The target is the DNA-binding domain-containing protein of a bacterial methylated-DNA-[protein]-cysteine S-methyltransferase.

Target sequence: MPTVSPSIRQKIYALVSRIPEGTVATYGQIAERVGMGPRQVGRALAEMPKGVACPWHRVINARGEVSLRSGSKVAHLKQQRLLEREGVVFRNGRVDLEVYRWHPDV

Starting antibody Fv (heavy chain H:, light chain L:, target residues unprefixed, each chain numbered sequentially): VH: EVQLVESGGDLVKPGGSLKLSCAASGFTFSDYWMSWVRQTPDKRLEWVATIGREGGTTYYPDSVKGRFTISRDNAKNTLYLQMSSLKSEDSAMYYCARADEKLGLVLAYWGQGTLVTVSA VL: DIVMTQSPSSLTVTAGEKVTMSCTSSQSILSSGLQINFLTWYQQKPGQPPKVLIYWASKRYSGVPDRFTGSGSGTDFTLTISSVQAEDLAVYYCQNSYKMRLTFGGGTKLELK

All structures and changes in binding described here came from computation, not measurement.

The first mutant combined H:arginine 53 to tryptophan with L:serine 32 to phenylalanine. The arginine, in CDR-H2, formed salt bridges with Glu21 and Glu86, while the CDR-L1 serine only grazed Asp96 and Glu98. Predicted binding was reduced. No reliable pose emerged, so neither aromatic ring could be singled out as the cause.

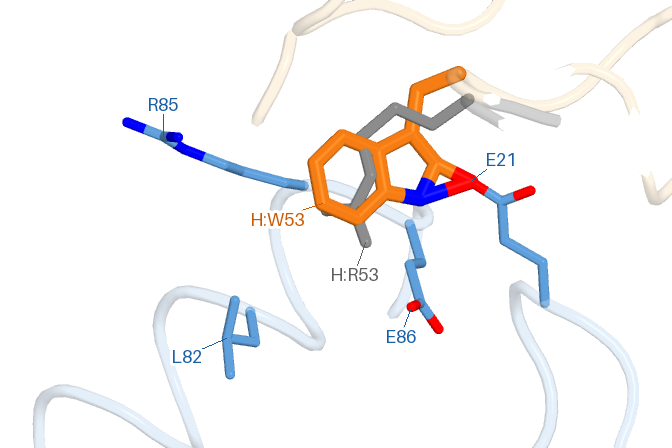
H:arginine 53 to tryptophan near Glu21, Arg85 and Glu86, with the old side chain gray, the new one orange and target residues blue. Throughout, dashed lines are the polar contacts of just the one model drawn; some don't hold up in repeat predictions, and the text doesn't count them.

Next, H:arginine 53 to isoleucine was paired with L:methionine 100 to arginine. Besides its salt bridges, H:Arg53 lay close to the like-charged Arg58; the methionine, in CDR-L3, rested against Gly22, Gly87 and Tyr100. This mutant was expected to be a stronger binder and became the best design so far. H:Ile53 kept a backbone hydrogen bond to Glu21 and packed against Arg85, while L:Arg100 hydrogen-bonded to the backbones of Gly22 and Gly87. Arginine's long reach and multiple donors suit exposed loop carbonyls, though relief of repulsion from Arg58 may also have helped.

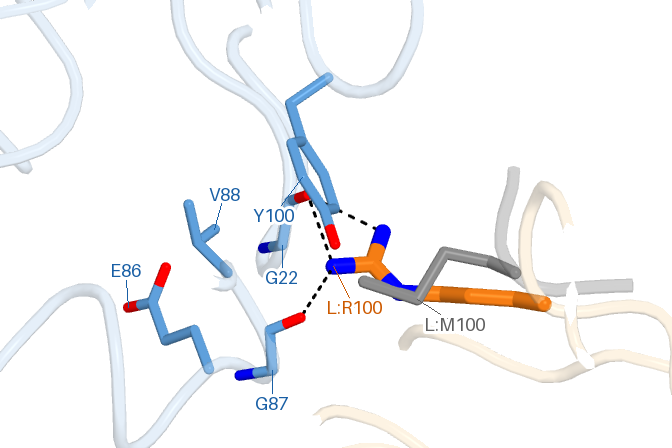
L:methionine 100 to arginine, with Gly22, Gly87 and Tyr100.

H:aspartate 31 to glutamate came together with H:glycine 52 to arginine. The CDR-H1 aspartate made a salt bridge with Arg85, and the CDR-H2 glycine hardly reached Glu21. Predicted binding was sharply reduced. The complex could not be modelled with confidence, leaving it open whether the longer acid, the bulky arginine or both were responsible.

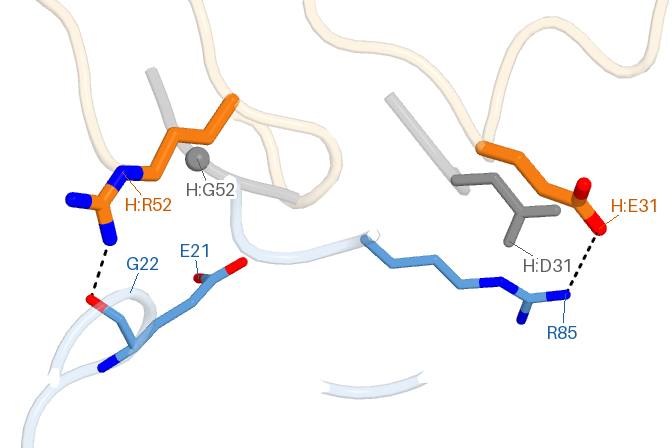
H:glycine 52 to arginine and H:aspartate 31 to glutamate, with Glu21, Gly22 and Arg85.

In CDR-L2, L:tryptophan 56 to glutamate replaced a ring that lay against Val89. The result was expected to be a much weaker binder. Again there was no dependable pose, but a charged carboxylate beside a hydrophobic valine would plausibly be costly.

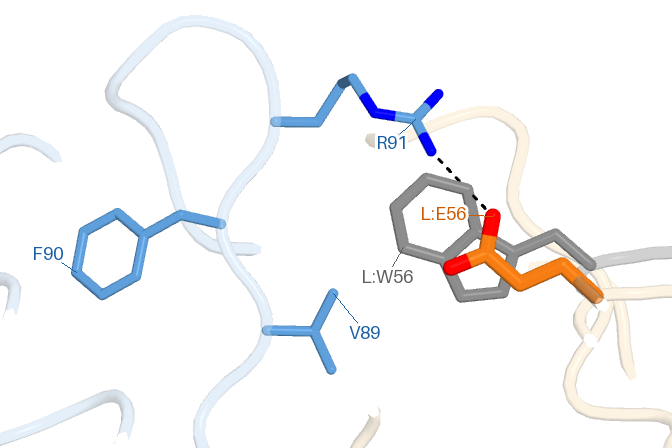
L:tryptophan 56 to glutamate, with Val89, Phe90 and Arg91.

H:glutamate 101 to glutamine removed a charge from CDR-H3, where the glutamate had only brushed Glu84. Predicted binding improved, and the mutation was carried forward. The glutamine hydrogen-bonded to the Arg85 backbone and packed against Arg85 and Gly87. An amide can donate a hydrogen bond where a carboxylate cannot, and it avoids repelling Glu84. That apparently outweighed losing the bond from H:Trp33 to the Glu86 backbone and the contact of L:Trp56 with Val89.

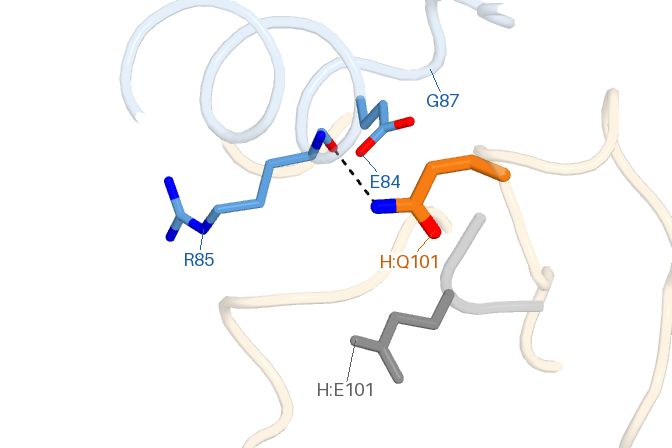
H:glutamate 101 to glutamine, with the old binder laid onto the new pose beside Glu84, Arg85 and Gly87.

The following mutant carried H:isoleucine 53 to asparagine and H:glycine 55 to tyrosine. The isoleucine touched Arg85 and bonded to Glu21 through its backbone, whereas the glycine had minimal contact with Glu21. Predicted binding was essentially unchanged, and neither mutation was kept. The asparagine preserved the backbone bond but gave up Arg85, and the tyrosine found no lasting partner, so its added bulk seemed to offer little.

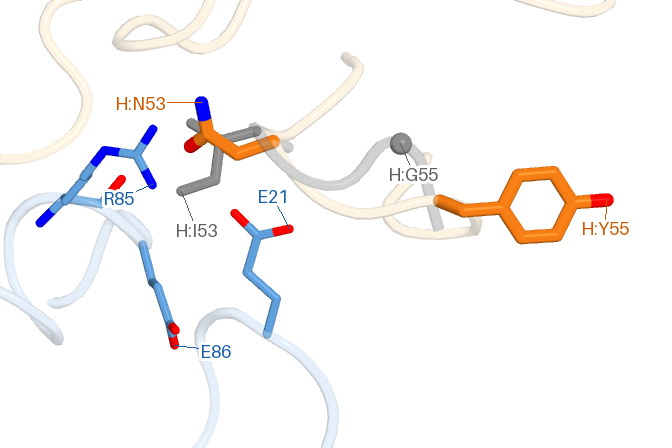
H:isoleucine 53 to asparagine and H:glycine 55 to tyrosine, with Glu21, Arg85 and Glu86.

H:tryptophan 33 to leucine shrank a CDR-H1 residue that hydrogen-bonded to Glu21 and covered Glu21, Glu86 and Gly87. Against the best design so far, predicted binding stayed about level. Leucine touched only Glu86, and the bonds from H:Thr57 to the Glu21 backbone and from L:Arg100 to the Gly87 backbone disappeared. The contacts did not explain why this cost so little.

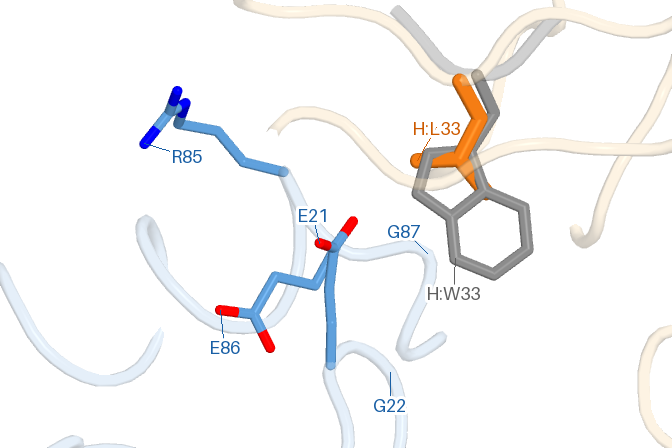
H:tryptophan 33 to leucine, with Glu21, Glu86 and Gly87.

H:isoleucine 53 to glutamine was then combined with L:arginine 100 to phenylalanine, altering both the residue against Arg85 and the one bonded to the Gly22 and Gly87 backbones. A much weaker binder was expected from this pair. The glutamine still touched Arg85 but lost the backbone bond to Glu21. The phenylalanine packed against Gly22, Gly87 and Tyr100 without hydrogen bonding. Filling that space was perhaps not enough, although the two effects could not be separated.

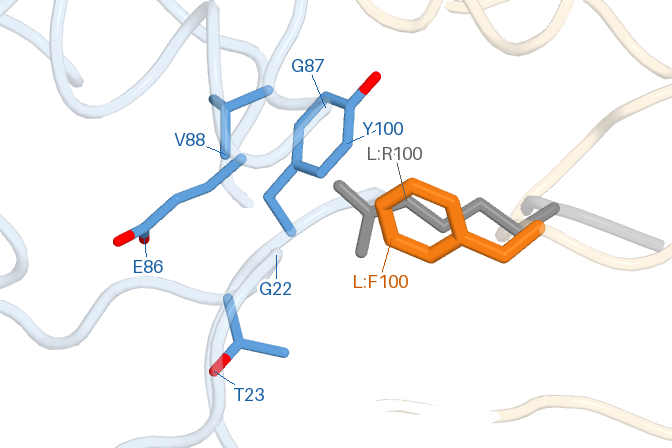
L:arginine 100 to phenylalanine, with Gly22, Gly87 and Tyr100.

L:leucine 34 to threonine changed a CDR-L1 side chain that nestled among Val89, Arg91, Arg94, Val95 and Asp96. There was no real change in predicted binding, and leucine stayed. Threonine still reached Arg91, Val95 and Asp96, and L:Ser32 gained a backbone bond to Asp96, which may have offset the reduced packing.

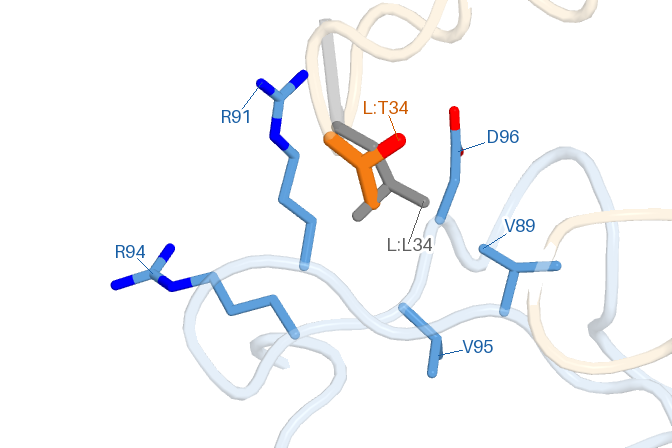
L:leucine 34 to threonine, with Val89, Arg91, Arg94, Val95 and Asp96.

Next door, L:glutamine 35 to glycine removed the side chain of a residue whose backbone hydrogen-bonded to Arg91. Predicted binding was about the same, so the glutamine remained. Glycine made the same bond, suggesting that the main chain did the work here.

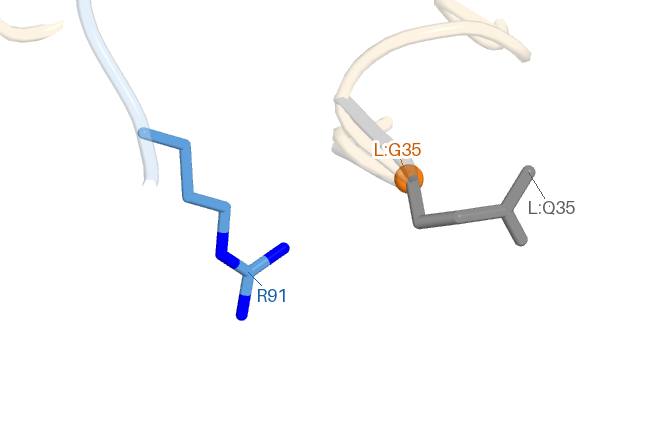
L:glutamine 35 to glycine, with Arg91.

H:tryptophan 33 to tyrosine put a different ring at the position that bonded to Glu21 and packed on Glu21, Glu86 and Gly87. This mutant was expected to be a weaker binder. Tyrosine hydrogen-bonded to Glu21 and the Glu86 backbone, but packed only against Glu86, and H:Thr57 lost its bond to the Glu21 backbone. Leucine had lost the same packing and the same H:Thr57 bond without a penalty, so those losses alone could not account for the drop.

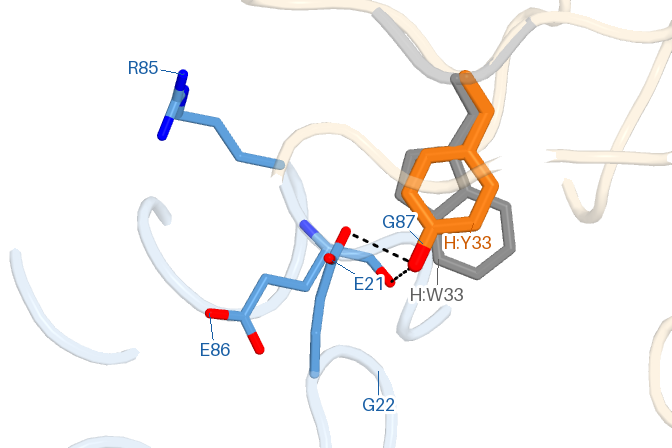
H:tryptophan 33 to tyrosine, with Glu21, Glu86 and Gly87.

L:arginine 100 to threonine shortened the side chain that bonded to the Gly22 and Gly87 backbones and leaned on Tyr100. Predicted binding was greatly reduced. Threonine made no persistent contact with the target, probably because it was too short, and H:Thr57 also let go of the Glu21 backbone. As a single mutation, this gave the clearest evidence that the arginine mattered.

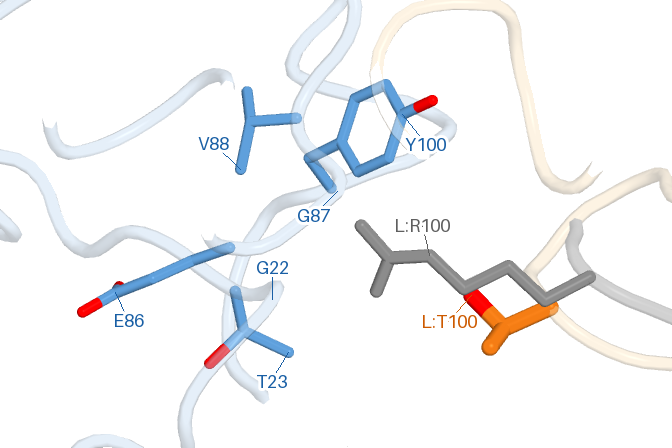
L:arginine 100 to threonine, with Gly22, Gly87 and Tyr100.

H:isoleucine 53 to leucine exchanged isomers at the position touching Arg85 and backbone-bonded to Glu21. It left predicted binding practically unchanged and was not adopted. Leucine kept both interactions and added packing on Glu21, while L:Gly33 lost a backbone bond to Asp96. Either aliphatic shape seemed to fit.

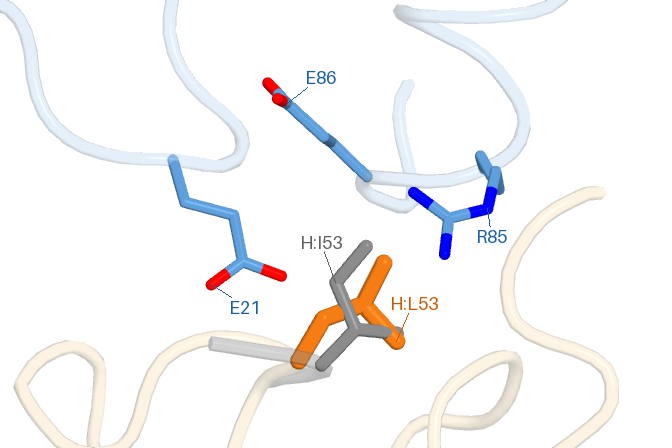
H:isoleucine 53 to leucine, with Glu21, Arg85 and Glu86.

H:glycine 52 to arginine and H:glycine 55 to serine added side chains to two CDR-H2 residues that scarcely touched Glu21. Predicted binding was reduced. The arginine packed on Glu21 and bonded to its backbone, while the serine made no stable contact. Meanwhile H:Trp33, H:Ile53 and H:Thr57 all lost their hydrogen bonds to Glu21. The arginine may have crowded out that network, though the serine could also have altered the loop.

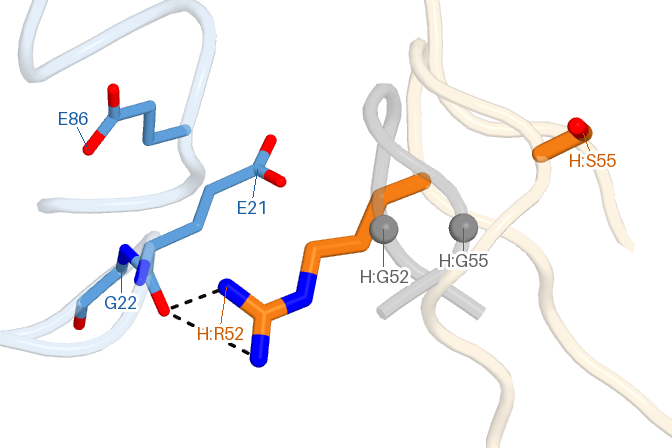
H:glycine 52 to arginine and H:glycine 55 to serine, with Glu21, Gly22 and Glu86.

Another double mutant joined H:isoleucine 53 to glutamate, between Glu21 and Arg85, with L:tyrosine 98 to methionine, where the CDR-L3 ring rested on Val99. It was expected to be a far weaker binder. The glutamate formed a salt bridge with Arg85 but sat near the like-charged Glu21, which lost its bond to H:Trp33; the methionine still packed on Val99. Repulsion was a plausible cause, but so was losing the tyrosine ring.

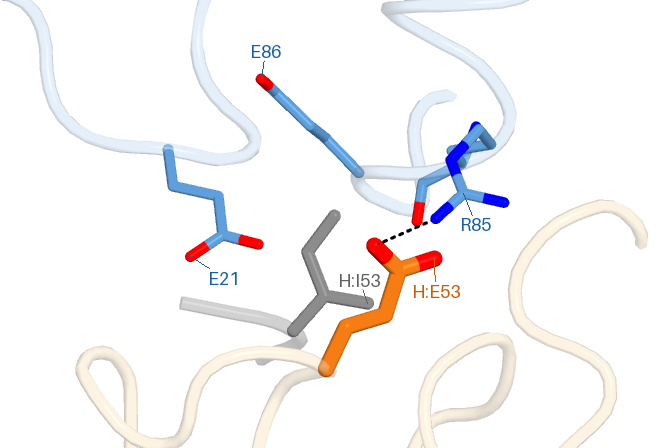
H:isoleucine 53 to glutamate, with Glu21, Arg85 and Glu86.

L:phenylalanine 38 to tyrosine added a hydroxyl to a CDR-L1 ring that by then only skimmed Val89 and Tyr100. Predicted binding was improved, making this the best design so far. The tyrosine hydrogen-bonded to Asp96 and packed against Val99. L:Ser31 and L:Ser32 gained bonds to Glu98, and H:Trp33 regained the Glu86 backbone, although L:Gly33 lost Asp96 and L:Leu34 lost Val89. The hydroxyl probably gave the carboxylate a well-placed donor and helped seat the loop.

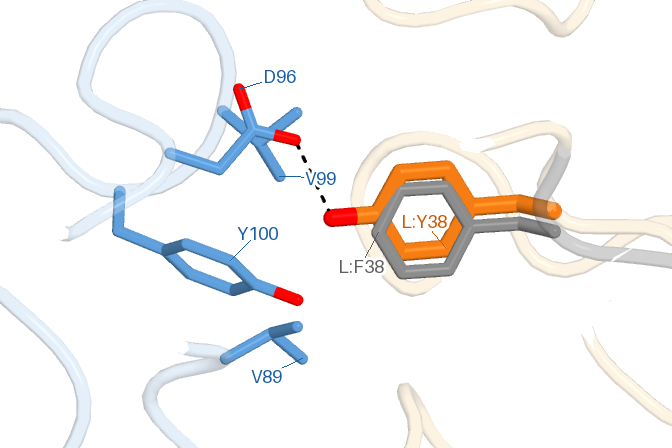
L:phenylalanine 38 to tyrosine, with Val89, Asp96, Val99 and Tyr100.

L:leucine 34 to aspartate charged a residue that packed on Arg91, Arg94, Val95 and Asp96 and bonded to Arg91 through its backbone. The mutant was expected to be a weaker binder. The aspartate lost those contacts and lay near Asp96 without pairing with either arginine. The bonds from L:Tyr38 to Asp96 and from both serines to Glu98 gave way to others. Since neutral threonine had been tolerated earlier, charge was the likelier problem than size.

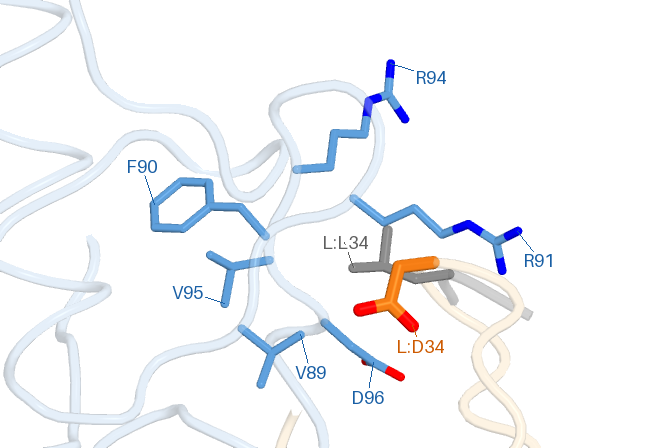
L:leucine 34 to aspartate, with Arg91, Arg94, Val95 and Asp96.

The best design overall carried H:Ile53, H:Gln101, L:Tyr38 and L:Arg100. It was expected to be a much stronger binder than the starting antibody, with moderate confidence in the modelled interface.

Final sequence: VH: EVQLVESGGDLVKPGGSLKLSCAASGFTFSDYWMSWVRQTPDKRLEWVATIGIEGGTTYYPDSVKGRFTISRDNAKNTLYLQMSSLKSEDSAMYYCARADQKLGLVLAYWGQGTLVTVSA VL: DIVMTQSPSSLTVTAGEKVTMSCTSSQSILSSGLQINYLTWYQQKPGQPPKVLIYWASKRYSGVPDRFTGSGSGTDFTLTISSVQAEDLAVYYCQNSYKRRLTFGGGTKLELK

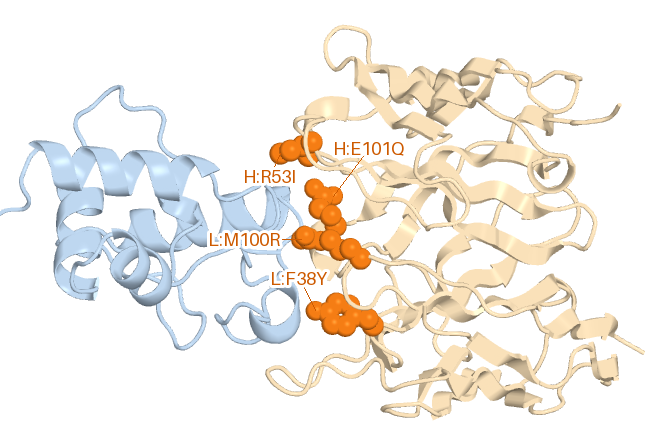
The whole final complex, with the target pale blue, the binder pale orange and side chains that differ from the start as orange spheres.

For this target, the predictions favored well-placed hydrogen-bond donors: a long arginine at L:100 for the Gly22 and Gly87 backbones, a neutral amide at H:101 for the Arg85 backbone, and tyrosine at L:38 for Asp96 and Val99. Around these, they supported keeping tryptophan at L:56 beside Val89 and an uncharged residue at L:34 against the loop from Arg91 to Asp96. Isoleucine or leucine suited H:53, and tryptophan or leucine suited H:33, while the side chain at L:35 seemed dispensable.

The predictions disfavored acids at L:34 and L:56, a short side chain at L:100 and tyrosine at H:33. Less certainly, because they appeared only in double mutants, they also argued against arginine at H:52, glutamate or tryptophan at H:53 and phenylalanine at L:100. The target's arginines might seem to invite negative charge, but they sat among acidic residues, and every mutant that introduced an acid was expected to be a weaker binder.